The target is a putative thiamin/hydroxymethyl pyrimidine-binding YkoF domain-containing protein from Prolixibacteraceae.

Target sequence: MQVAVEISLYPLSDDFEKPVDTFLSLLANNPTIEVEPGKMSSIISGELADIMQALSQAMEEVFAQSPAVFNLKISNCCPV

Starting minibinder sequence: NERYAEAGAGALLIALGATRDQVVRALVAEFISLVRAIKAHAGDDPELHYRLARRYMRQHLDFFRDDLGVSPRRIEAVRRELRAARERILAQ

The two are predicted to dock like this:
């Protein structure tokens, strides 16, 4: 099932650049999804199962470094 | 690129037909939820609490002005709204 996800990451620490860089690198290195980084969010496109697996793994790495908030929007209706 | 005007916050909503006003309201709600999370987390570090809330409020306001083109008059109204919400939540 092809979906689009918009995700924002808000680290709750002073070292907010490192968790963001970790997150974006992990997503960019995943060949099953397409990631378009932005100023306050990223757009991720691909199969729902592949995206959720990639997010689960990347979120674990971020949470190991910092408390954080993620906001997700997910739709199966986005034009591509 | 049809998927967004810029790859900024609310890009998915814009792609689904949201207006600028709808995006601003959605991001205001997200900021308020973020302040609640900051309050819950920073009870152990009040200085971090203040820095994070100020940082993310400024980030949202700058995005509204610079990337969504919200007018100066409306930015001031939104700033007052965000500041009031922050004060209520952080004072609890």
């Amino acid at each position: 099932m092809q979906v689009a996800v918009e995700i924002s990451l808000y680290p709750l620490s002073d070292d907010f650049e490192k968790p963001v860089d970790t997150f974006l690198s992990l997503l960019a290195n995943n060949p099953t999804i397409e990631v378009e980084p932005g100023k306050m969010s990223s757009i991720i496109s691909g199969e729902l199962a592949d995206i959720m697996q990639a997010l689960s793994q990347a979120m674990e790495e971020v949470f190991a470094q910092s408390p954080a908030v993620f906001n997700l929007k997910i739709s199966n209706c986005c034009p591509v | 690129n049809e998927r967004y005007a810029e790859a900024g916050a609310g890009a998915l909503l814009i792609a689904l037909g949201a207006t600028r006003d709808q995006v601003v309201r959605a991001l205001v709600a997200e900021f308020i939820s973020l302040v609640r999370a900051i309050k819950a987390h920073a009870g152990d570090d009040p200085e971090l609490h203040y820095r994070l809330a100020r940082r993310y409020m400024r980030q949202h306001l700058d995005f509204f002005r610079d990337d969504l083109g919200v007018s100066p008059r409306r930015i001031e109204a939104v700033r007052r709204e965000l500041r009031a919400a922050r004060e209520r939540i952080l004072a609890q």

All structures and effects on binding described here are computed predictions, not measurements.

What does Ala9Pro do in the binder's opening loop?

Result: Predicted affinity rises, and this mutant becomes the parent sequence. Alanine packs against target Met40 and makes a backbone hydrogen bond to target Ser41; proline loses that bond but packs against both. Binder Ala7 also loses its bond to target Lys39, while binder Arg55 gains bonds to the backbone of target Ser13 and Asp14. The ring may help by stiffening the loop.

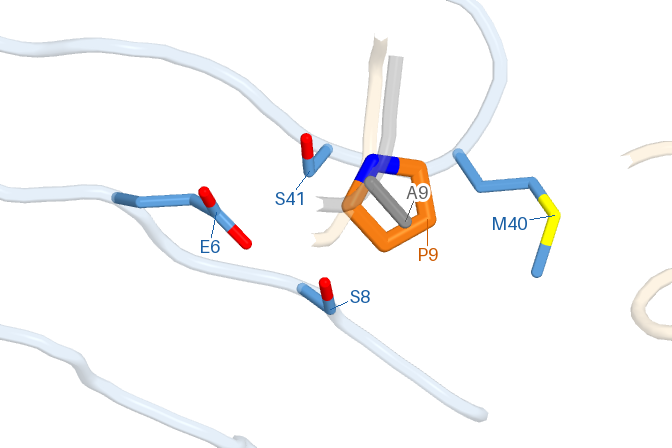
Ala9Pro near target Glu6, Ser8, Met40 and Ser41, with the old side chain gray, the new one orange and target residues blue. In every panel, a dashed line is a polar contact in that particular model; only those that persist from model to model count as bonds in the text.

How does Leu48Arg fare in helix 3?

Result: It is predicted to be neutral and is not kept. Either side chain only grazes target Asp14, so the added charge forms no salt bridge. Binder Ala42 gains contact with target Leu12, while binder His41 loses hold of target Leu12 and Pro67.

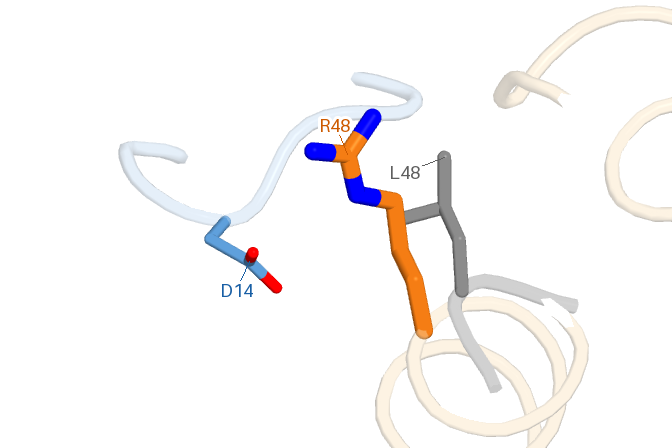
Leu48Arg beside target Asp14.

What happens with Pro9Thr/Arg51Thr?

Result: The mutant is predicted to bind far worse. Thr9 restores the backbone bond to target Ser41 but no longer packs against it, and Thr51, in helix 3, loses the salt bridge to target Asp14. Binder Leu12 and Leu52 also shed contacts. Either change could be responsible.

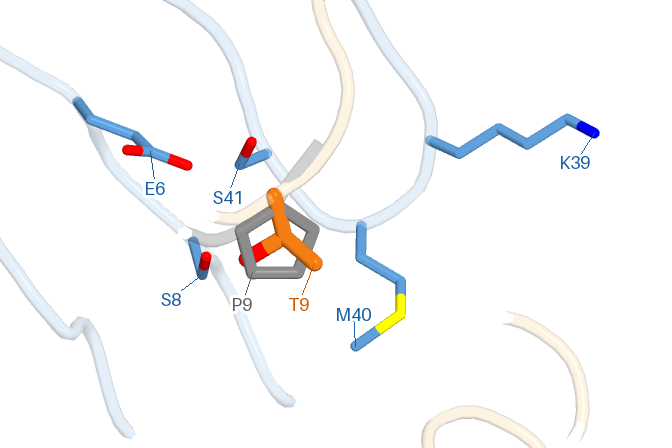
Pro9Thr with target Glu6, Ser8, Lys39, Met40 and Ser41.

What is the effect of His60Phe in helix 3?

Result: Predicted affinity falls sharply. Histidine nestles against target Tyr10 and Met40, whereas the mutant cannot be placed reliably on the target. Histidine's smaller, polar ring may fit where phenylalanine's does not.

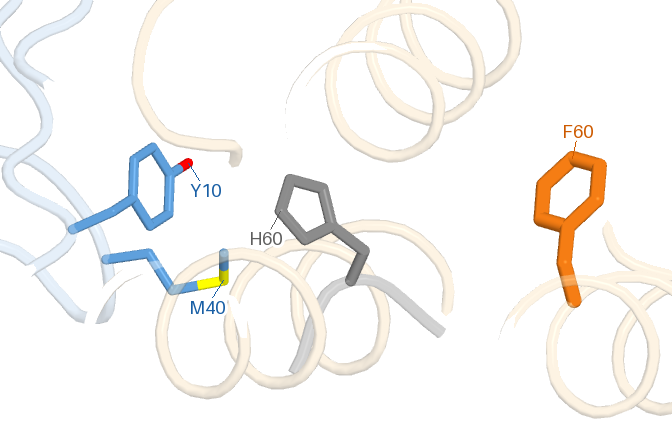
His60Phe laid onto the parent sequence's pose, with target Tyr10 and Met40.

What about Tyr56Ser, one helical turn away?

Result: This change is predicted to diminish binding. Tyrosine rests against target Tyr10 and hydrogen-bonds to the backbone of target Pro11. Serine keeps a hydroxyl but is probably too short to reach, and makes no lasting contact. Binder Leu12 also loses target Ile74 and Cys78.

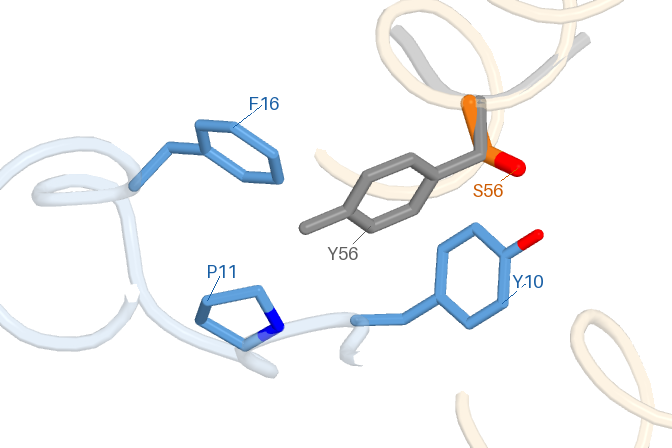
Tyr56Ser near target Tyr10, Pro11 and Phe16.

How does Phe63His, also in helix 3, compare?

Result: It comes out ahead in the prediction and joins Pro9 in the parent sequence. Phenylalanine packs against target Met40, which histidine only brushes, and binder His41 loses its contacts with target Leu12 and Pro67. These losses do not explain the gain.

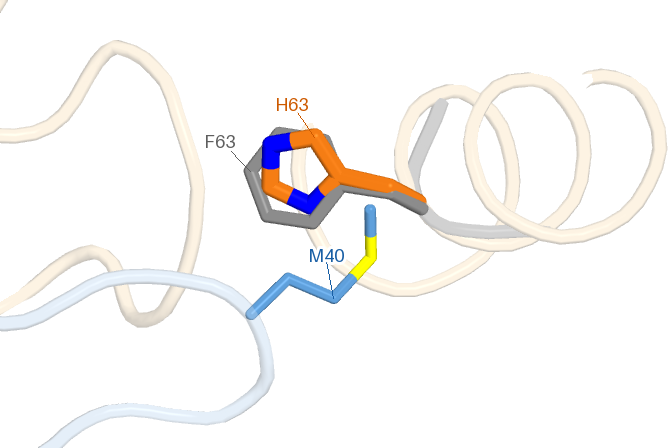
Phe63His beside target Met40.

What follows from Leu13Asp/Arg51Asn?

Result: The pair is predicted to be strongly deleterious, and no dependable binding arrangement emerges. In the parent sequence, Leu13 of helix 1 lies against target Lys73, and Arg51 pairs with target Asp14. The mutant gives up both a nonpolar side chain and a positive charge, and their effects cannot be separated.

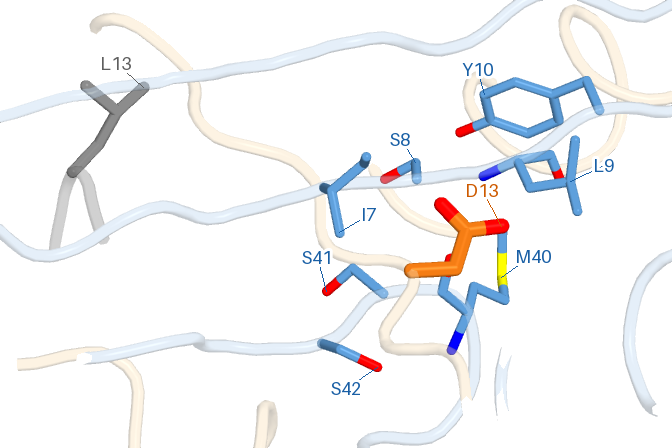
Leu13Asp laid onto the parent sequence's pose, with target Ile7 through Tyr10 and Met40 through Ser42.

What does Ala40Arg/Leu48Arg do?

Result: The pair is predicted to boost binding, and both changes enter the parent sequence. Position 40, in helix 2, has no stable target contact before or after. Arg48 lightly touches target Leu12, Ser13 and Asp14, where leucine grazed only Asp14, and binder Arg55 gains a bond to that aspartate's backbone. Positive charge may suit this acidic loop, but Leu48Arg alone was neutral in an earlier parent sequence, and this mutant cannot assign the credit.

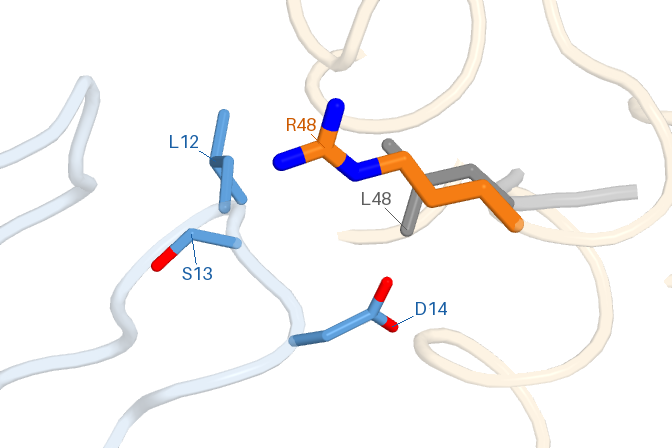
Leu48Arg with target Leu12, Ser13 and Asp14.

How does His60Phe behave in this parent sequence?

Result: It comes out far behind in the prediction. Histidine's packing against target Tyr10 and Met40 again gives way to an uncertain placement, so the intervening changes have not made phenylalanine acceptable.

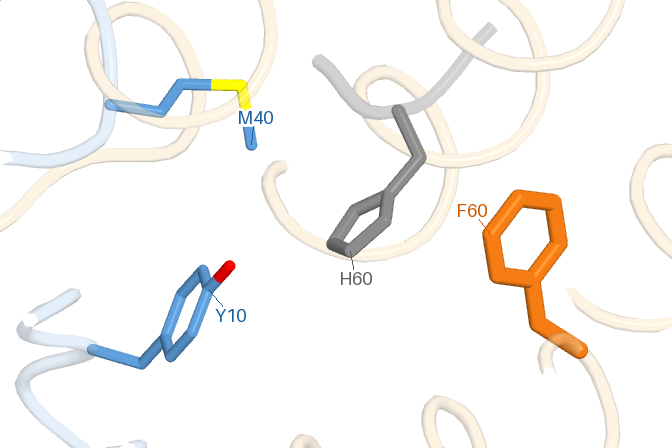
His60Phe overlaid on the parent sequence's pose, beside target Tyr10 and Met40.

What happens with Arg3Phe, near the binder's N-terminus?

Result: Predicted affinity holds about level, and the parent sequence stays. Arginine has no persistent target contact, while phenylalanine packs against target Pro79. Aromatic rings often pair well with proline, but a contact from a possibly mobile loop may be worth little.

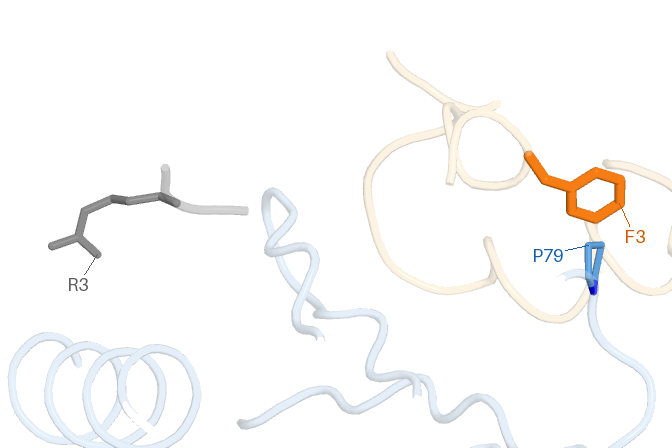
Arg3Phe near target Pro79, with the old binder laid onto the new pose.

What is the effect of Glu30Tyr in helix 2?

Result: The mutant is predicted to bind much worse. Glutamate hydrogen-bonds to target Asn71 and forms a salt bridge with target Lys73. Tyrosine merely leans on Asn71, suggesting that bulk cannot replace a well-placed negative charge on this strand.

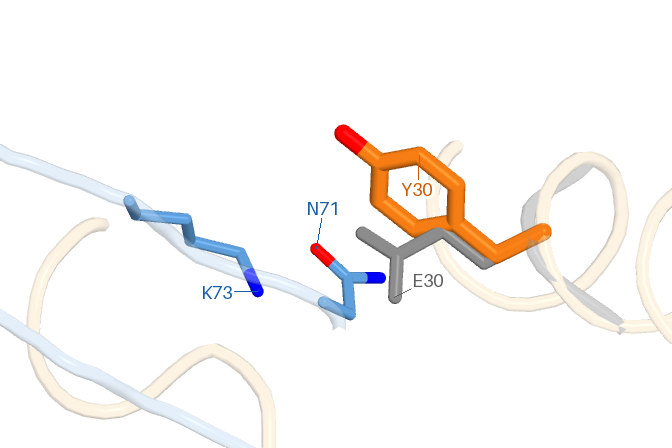
Glu30Tyr with target Asn71 and Lys73.

How does Arg54Asp/His60Phe fare?

Result: Predicted affinity falls steeply, and the binder's position becomes uncertain. Arg54, in helix 3, has no regular target contact in the parent sequence. Replacing His60, which meets target Tyr10 and Met40, has this effect alone, so little can be concluded about Asp54.

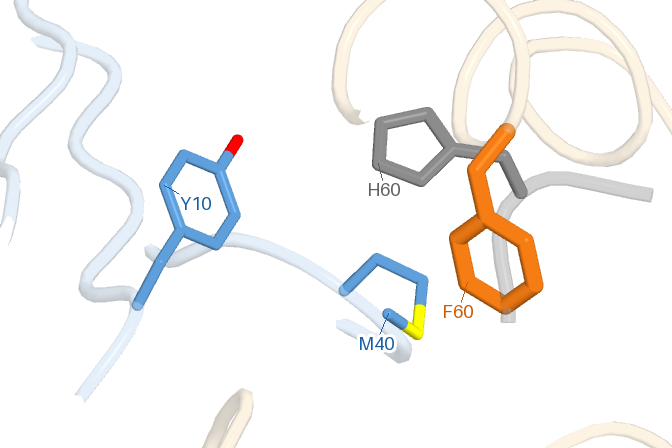
His60Phe near target Tyr10 and Met40.

What does Gly10Pro do just before helix 1?

Result: It is predicted to be deleterious. Glycine's backbone hydrogen-bonds to target Glu6, but proline has no amide hydrogen to donate and scarcely reaches it. Binder Ala11 also loses its bond to Glu6, and binder Pro9 and Leu12 lose packing, although binder Glu30 gains some against target Asn71. The ring probably disrupts the backbone bonds that hold this acidic side chain.

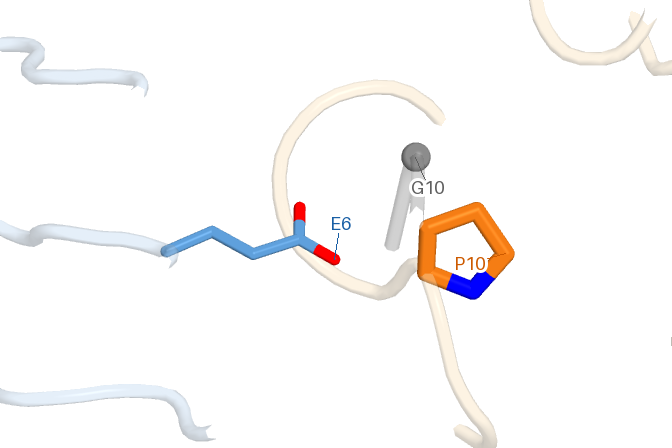
Gly10Pro beside target Glu6.

What about Leu13Tyr?

Result: Predicted binding is essentially unchanged, and the change is not kept. Both side chains pack against target Lys73, though binder Leu52 loses contact with target Ser13. Lysine's long hydrocarbon stem seems to accept either an aliphatic or an aromatic partner.

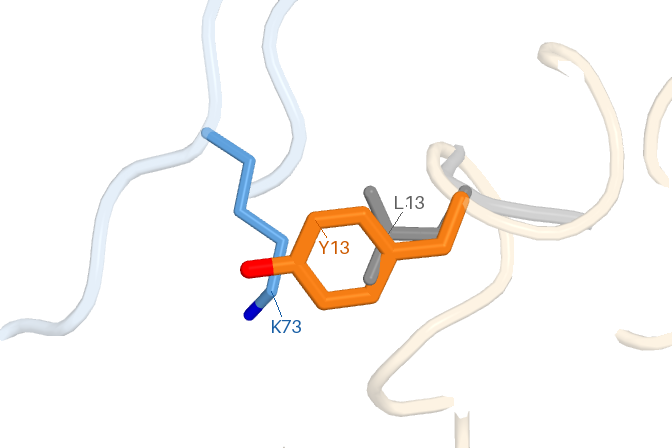
Leu13Tyr beside target Lys73.

How does Ala5Ser/His60Phe compare?

Result: This mutant lands far behind in the prediction, with no reliable placement. In the parent sequence, loop residue Ala5 only skims target Gly38. Losing the histidine beside target Tyr10 and Met40 is enough to account for the outcome, leaving serine's own effect unknown.

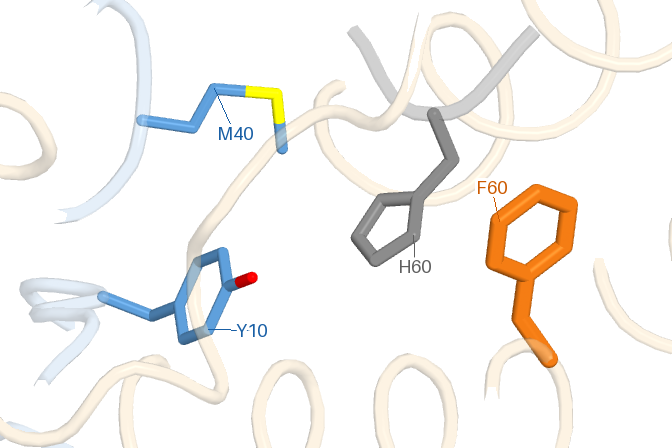
His60Phe superimposed on the parent sequence's pose, with target Tyr10 and Met40.

What happens when Arg48Leu restores the starting residue?

Result: Predicted affinity falls. Leucine still grazes target Leu12 and Asp14 but misses Ser13, and binder Arg55 loses its bond to the Asp14 backbone. This isolates a contribution from Arg48, perhaps through supporting Arg55. Given its earlier neutral showing, the benefit appears to depend on the surrounding sequence.

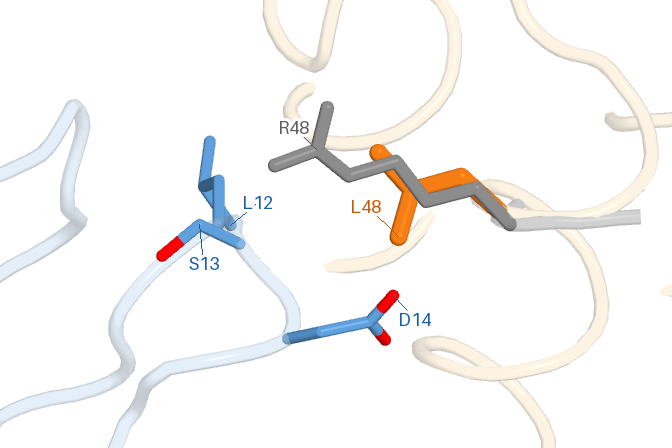
Arg48Leu with target Leu12, Ser13 and Asp14.

What does Gly8Lys do in the opening loop?

Result: It is predicted to diminish binding. The backbone bond to target Ser41 survives, and binder Tyr4 and Ala11 gain packing against target Pro37 and Ile43, respectively. However, binder Glu6 now sits near target Glu36. Repulsion between them, or the loss of glycine's flexibility, may outweigh the added contacts.

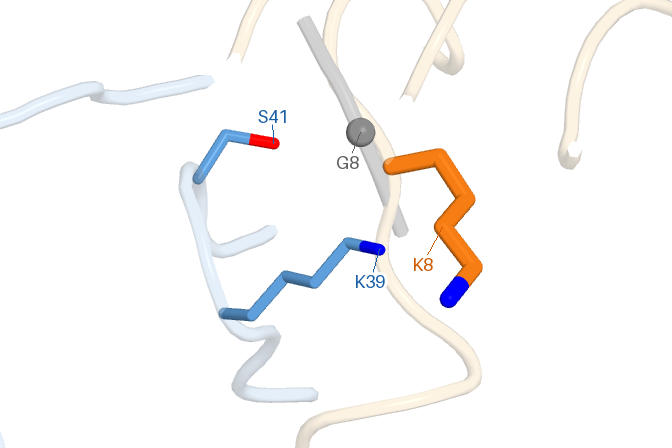
Gly8Lys near target Lys39 and Ser41.

What is the effect of Glu6Arg in the same binder loop?

Result: The mutant is predicted to bind worse. Neither side chain holds a steady contact with the target, so the contacts do not explain the cost of reversing this charge.

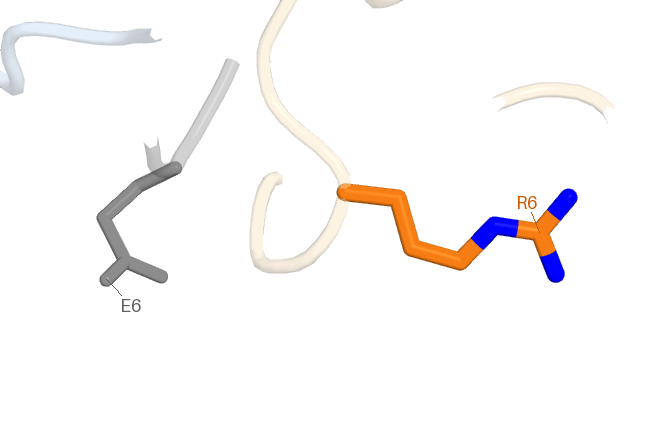
Glu6Arg with the old binder laid onto the new pose and no target residue close enough to draw.

The best design overall carries Ala9Pro/Ala40Arg/Leu48Arg/Phe63His. It has a confidently modelled interface and is predicted to bind far better than the starting design.

Final sequence: NERYAEAGPGALLIALGATRDQVVRALVAEFISLVRAIKRHAGDDPERHYRLARRYMRQHLDHFRDDLGVSPRRIEAVRRELRAARERILAQ

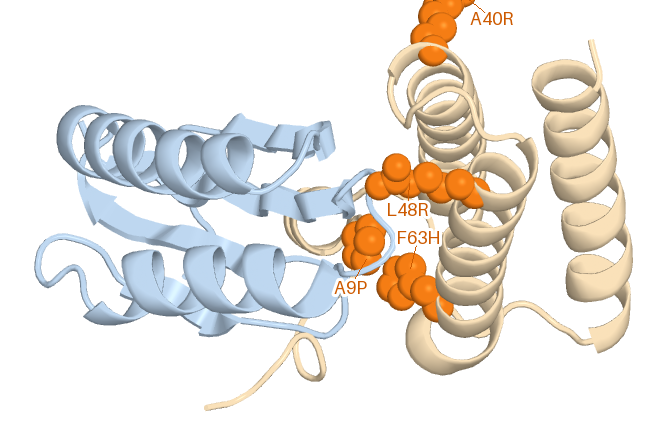
The final complex, with the target pale blue, the binder pale orange and side chains that differ from the start as orange spheres.

The predictions favor a binder loop with glycine at 8, proline at 9 and glycine at 10, lying along target Met40 and Ser41 and offering the backbone of residues 10 to 12 to target Glu6. Target Lys73 suits a negative charge at binder position 30, which also bonds to target Asn71, and leucine or tyrosine at 13. Binder Leu12, Leu16 and Leu34 pack against the target's strands, although their replacement is untested.

In binder helix 3, the predictions favor tyrosine at 56 and histidine at 60 against target Tyr10, with histidine over phenylalanine at 63. The best design meets the target's Leu12 to Asp14 loop with arginines at 48, 51 and 55, though only Arg48 is tested alone. The changes to avoid are phenylalanine at 60 and tyrosine at 30 above all, along with the two pairs that remove Arg51. Serine at 56, proline at 10, lysine at 8 and arginine at 6 also lower predicted affinity.